Refining a minibinder against a bacterial nucleotidyltransferase domain

The target is a bacterial protein containing a polymerase beta nucleotidyltransferase domain. Its binding site spans helices, a strand and neighboring loops, and mixes hydrophobic side chains with charged ones.

Target sequence: MNGELKPEYRRRIIEILTANPKVERVVLFGSRARGEARPASDVDLALYGKDLTLADLARFQAELEETDIPQRIDLILADAIDNLSLRNQIETEGIEWFRRRREEAVP

Starting minibinder, 69 residues: MDREELRRAAERLLEEIRQYLRQREDSNPTAHFFAQQLEKLLRGEDGGEEYYAEVAAVIAVVRRFLRQQ

The binder's second helix lies over target F29 and the stretch from D74 to D82, while its third runs along target L54 to E65 and reaches R72. All structures and binding changes described here are computational predictions, not observations. Each step modifies the current lead, initially the starting design, and is compared with it.

The first step is F33H+V61I. Binder F33 sits among target L54, I76, L77, A80 and I81, and binder V61 meets target L57, A58 and Q61. The pair ranks worse. The binder shifts, H33 loses target L54, I76 and L77 while reaching L86, and I61 loses target L57. Histidine may be too polar for this greasy patch, though either substitution could be responsible.

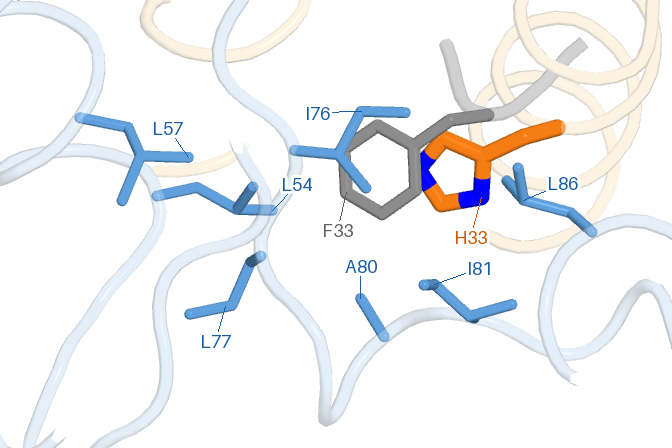
F33H near target L54, I76, L77, A80 and I81, with the old side chain gray, the new one orange and target residues blue. In every panel, a dashed line is a polar contact in that particular model; a bond that most other predictions lack is treated as absent in the text.

F33Y+F65Y adds a hydroxyl to that same ring and to binder F65, which rests against target R72 and forms a backbone hydrogen bond with it. The modelled interface deteriorates. Y33 hydrogen-bonds to the backbone of target L77 but leaves L54 and I81, while Y65 reaches target D74 and loses the bond to R72. The new polar contact apparently does not repay these losses.

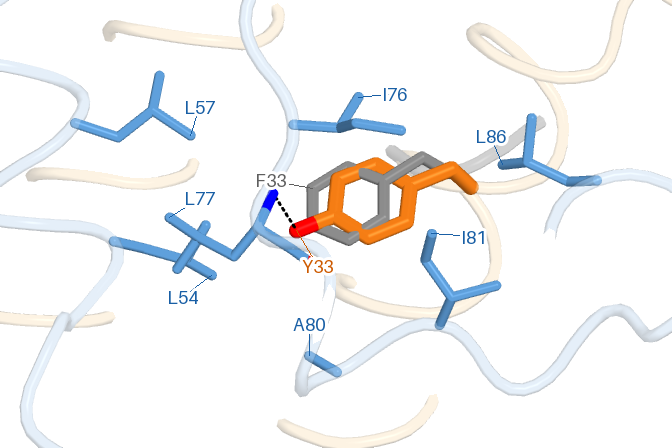
F33Y with target L54, I76, L77, A80 and I81.

K40A+F65Y combines the tyrosine at 65 with removal of binder K40, which forms a salt bridge with target D82. This is predicted to be deleterious. A40 makes no lasting contact, and Y65 trades target R72 for D74. Both designs containing Y65 weaken the hold on R72, a plausible shared cause.

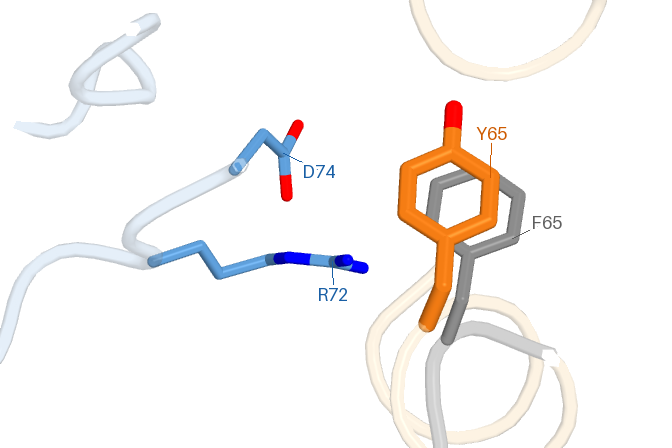
F65Y beside target R72 and D74.

Next comes V61Q+Q68W. Binder V61 touches target L57, A58 and Q61, and binder Q68 lies against target R72 and hydrogen-bonds to E65. The result ranks worse. The new glutamine loses target L57, and the tryptophan keeps R72 but not the bond to E65. A polar amide probably suits the leucine poorly, although its effect is not isolated.

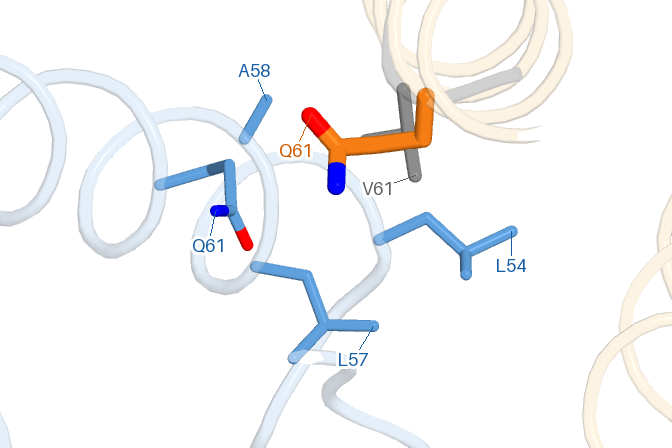
V61Q facing target L54, L57, A58 and Q61.

In T30V+K40H, binder T30 starts against target D74 and I76, and binder K40 is paired with target D82. The modelled interface improves greatly, and this becomes the current lead. V30 keeps both neighbors and adds target F29, H40 has no persistent partner, and binder E54 gains a hydrogen bond to the backbone of target A55. Exchanging threonine's hydroxyl for a methyl plausibly suits F29 and I76. The credit cannot be divided, but the salt bridge is dispensable in this combination.

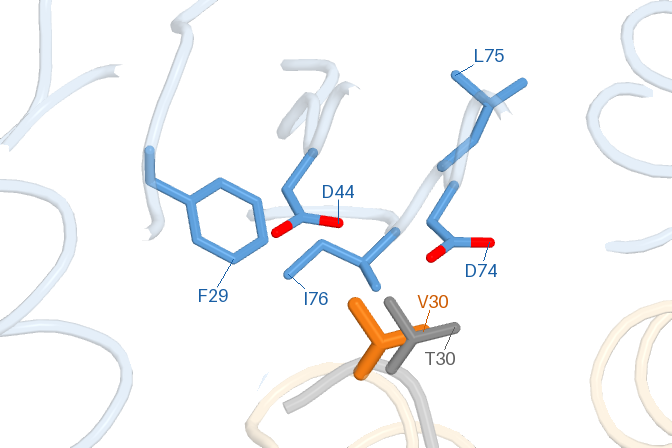
T30V among target F29, D44, D74 and I76.

Q37M replaces a binder glutamine that touches target L54 and hydrogen-bonds to the backbone of A80. It is expected to reduce affinity. Methionine contacts both residues but cannot make that bond, and binder E54 also loses its bond to target A55. Because this substitution comes alone, it suggests that the amide offers something hydrophobic contact does not replace.

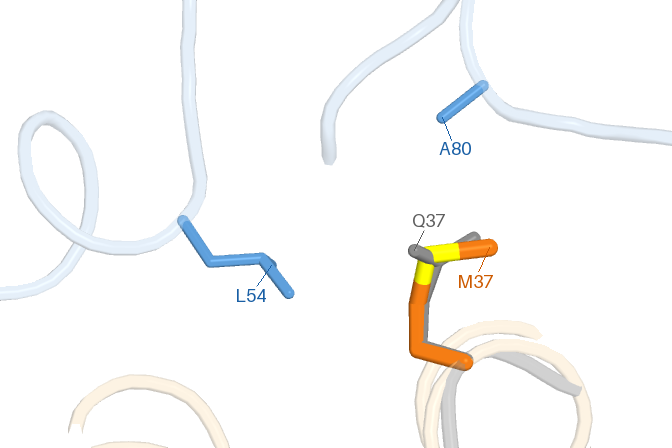
Q37M between target L54 and A80.

Q36E+A53R alters the binder's rim, where Q36 only grazes target D82 and N83 and A53 has no regular contact. The pair ranks better and joins T30V+K40H in the current lead. E36 lies near the similarly charged target D82, and R53 finds no stable partner, so the contacts do not explain the gain.

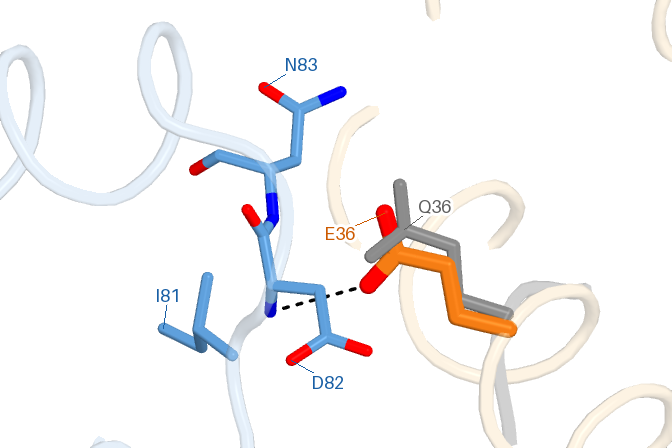
Q36E near target I81, D82 and N83.

F33S+R64K changes binder F33, now against target I76, L77, A80 and I81, and binder R64, which lies along target Q61 and forms a salt bridge with E65. The design ranks far worse. The binder can no longer be placed reliably, so no new contacts can be read. Lysine keeps the charge whereas serine removes a whole ring, making F33S the likelier culprit.

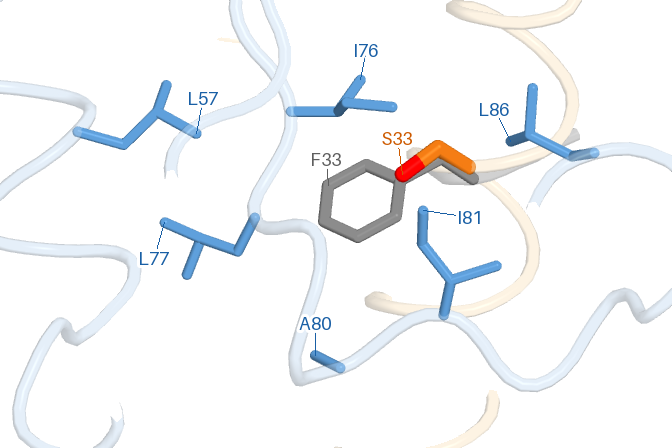
F33S with target I76, L77, A80 and I81.

The next step is E54T+Q68W. Binder E54 touches target L54 and hydrogen-bonds to the backbone of L54 and A55, while binder Q68 leans on target R72. The modelled interface deteriorates sharply. T54 still touches the leucine but loses both bonds, and W68 adds a backbone hydrogen bond with R72. Glutamate probably caps the exposed amides at the start of the target helix, a job for which threonine is too short.

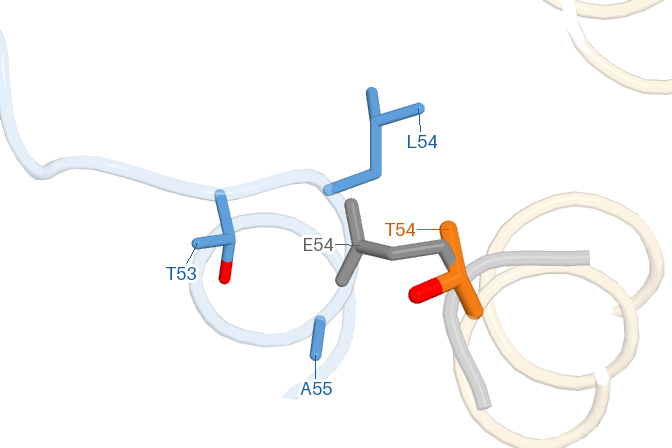
E54T beside target T53, L54 and A55.

V30E+Q69E introduces acids at binder V30, which contacts target F29, D74 and I76, and at binder Q69, which just brushes target R72. The change is predicted to be deleterious. E69 forms a salt bridge with R72, but E30 loses F29 and sits near target D44 and D74. Repulsion from those aspartates likely outweighs the new bridge.

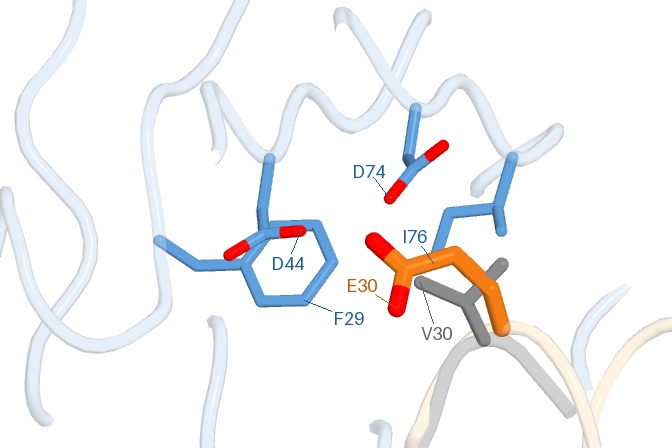
V30E among target F29, D44, D74 and I76.

Q68N shortens the binder side chain resting on target R72. It is predicted to be neutral, and the lead stays as it is. Asparagine keeps the same contact, suggesting that the exact length of this amide matters little.

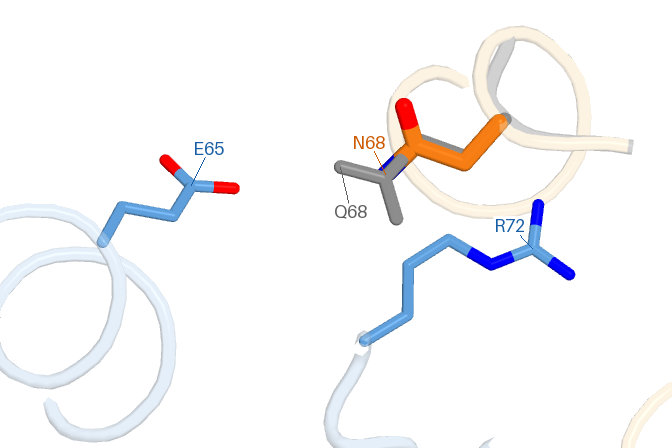
Q68N near target E65 and R72.

E36N+R64A removes the charges of binder E36, near target D82, and binder R64, which contacts target Q61 and pairs with E65. It ranks worse. N36 has no consistent contact, and A64 only skims target Q61, E65 and R72. Losing the arginine's reach and salt bridge is the simplest explanation, though E36N may contribute.

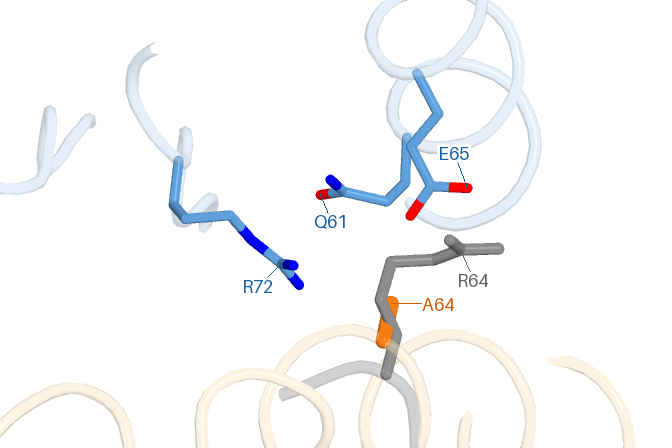
R64A opposite target Q61, E65 and R72.

In L41S+Q68R, binder L41 begins at the fringe of target L54, and binder Q68 against target R72. The step is expected to reduce affinity substantially. R68 gains a salt bridge with target E65 and a backbone hydrogen bond with R72, but S41 loses touch with the target and binder E54 loses some of its hold on target L54 and A55. The leucine may support the binder's own helices, or the new arginine may disturb neighboring R64.

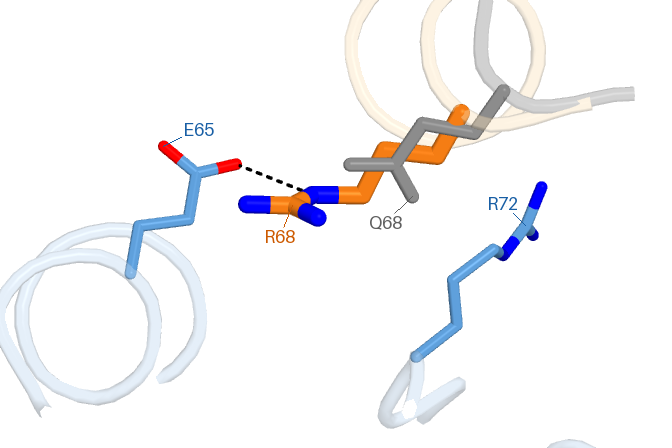
Q68R with target E65 and R72.

E54S+F65R changes binder E54, bonded to the backbone of target L54 and A55, and binder F65, which now contacts target R72 and D74. The pair ranks much worse. S54 makes neither hydrogen bond, and R65 forms a salt bridge with D74 while placing its positive charge beside R72. As with threonine, a short residue at 54 probably leaves the helix uncapped, and repulsion may add to the cost.

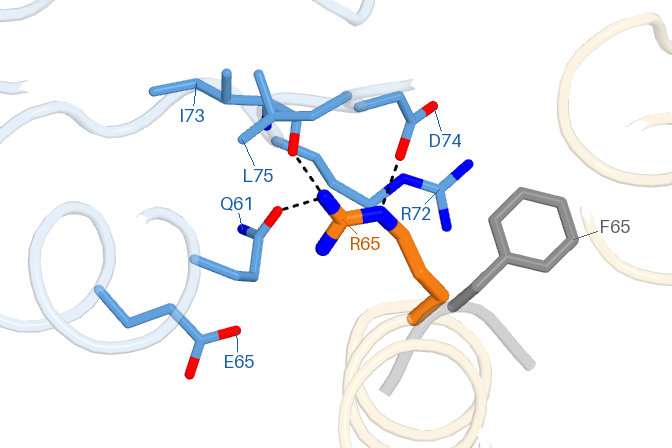
F65R near target E65, R72 and D74.

V61L enlarges a binder side chain that currently touches target L57 and A58. It is expected to enhance affinity and is carried into the lead. Leucine keeps both contacts and extends to target L54. Binder F33 also gains target L54 while leaving A80 and I81, and binder R53 reaches target A55. Leucine probably fills this hydrophobic space better than valine, while keeping the L57 contact that the isoleucine and glutamine designs lost.

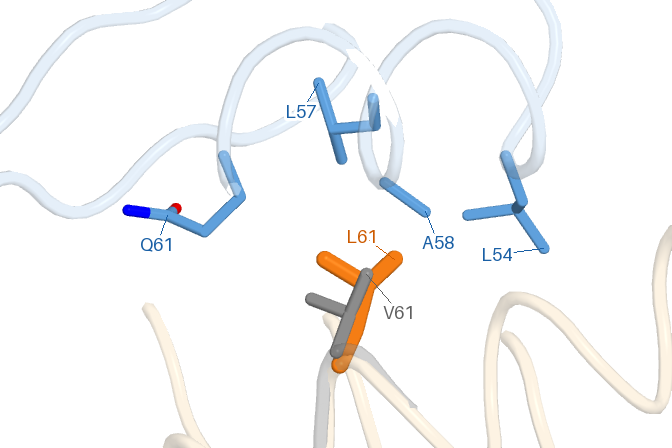
V61L against target L54, L57, A58 and Q61.

F33I+R53L replaces binder F33, now on target L54, I76 and L77, and binder R53, on target A55. The modelled interface deteriorates markedly. I33 touches target I76 and I81 but loses L54 and L77, L53 has no lasting partner, and binder Q37 loses its bond to target A80. Hydrophobicity alone seems insufficient at 33, where a broad ring can span the patch, although R53L may share the blame.

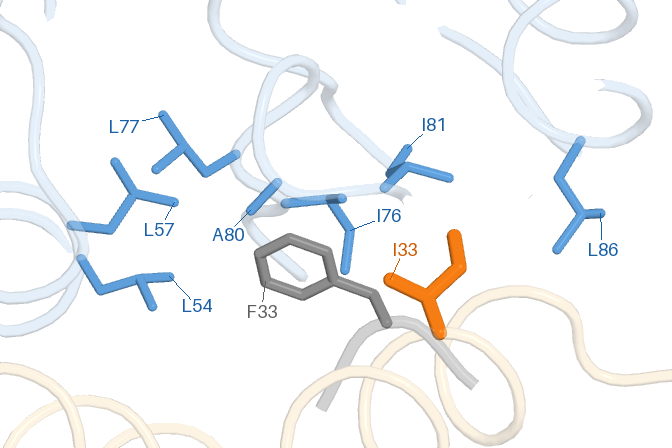
F33I with target L54, I76, L77 and I81.

E36Q+L41P changes binder E36, which in this lead hydrogen-bonds to the backbone of target D82 and N83, and binder L41, at the edge of target L54. It is predicted to be strongly deleterious. Q36 keeps only the bond to D82, and P41 makes no regular contact. Proline probably disrupts the binder helix, and together with the serine result this hints at a structural role for L41.

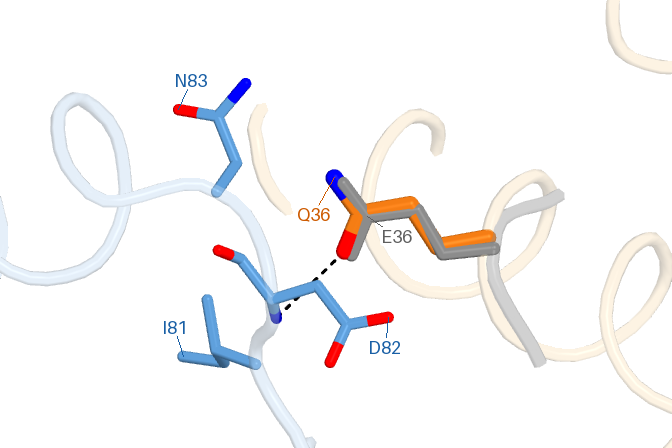
E36Q beside target I81, D82 and N83.

The best design overall carries T30V+Q36E+K40H+A53R+V61L. It ranks far better than the start, and its interface is predicted with confidence.

Final sequence: MDREELRRAAERLLEEIRQYLRQREDSNPVAHFFAEQLEHLLRGEDGGEEYYREVAAVIALVRRFLRQQ

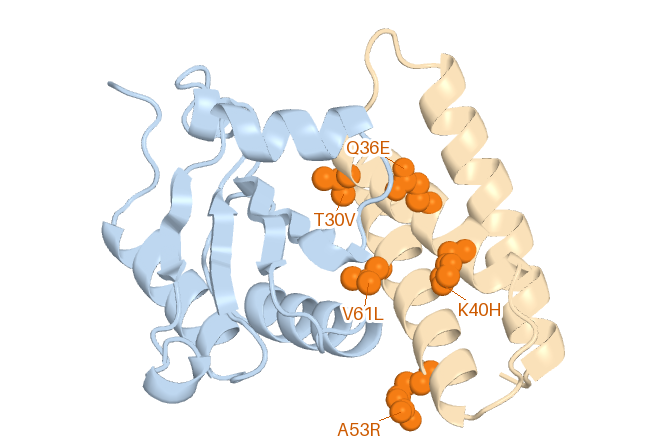
The final complex, with the target pale blue, the binder pale orange and side chains that differ from the start as orange spheres.

The predictions favor a binder that covers the target's hydrophobic surface with well-fitting nonpolar side chains: valine at binder position 30 against target I76, phenylalanine at 33 across target L54, I76 and L77, and leucine at 61 against target L54, L57 and A58. Around these, they favor polar groups that reach the target backbone, especially binder E54 at target L54 and A55 and binder Q37 at target A80. Binder R64 is best kept near target E65, and binder F65 against target R72, while position 68 accepts glutamine or asparagine. Binder E36, H40 and R53 belong to the best design, but their individual value is unresolved.

The predictions argue against an acid at binder position 30, a smaller or more polar residue at 33, a short side chain at 54, and serine or proline at 41, though all of these were tried alongside other substitutions. New salt bridges at binder positions 65, 68 and 69 did not rescue the designs carrying them, so the models favor preserving hydrophobic fit and backbone hydrogen bonds ahead of adding charge pairs.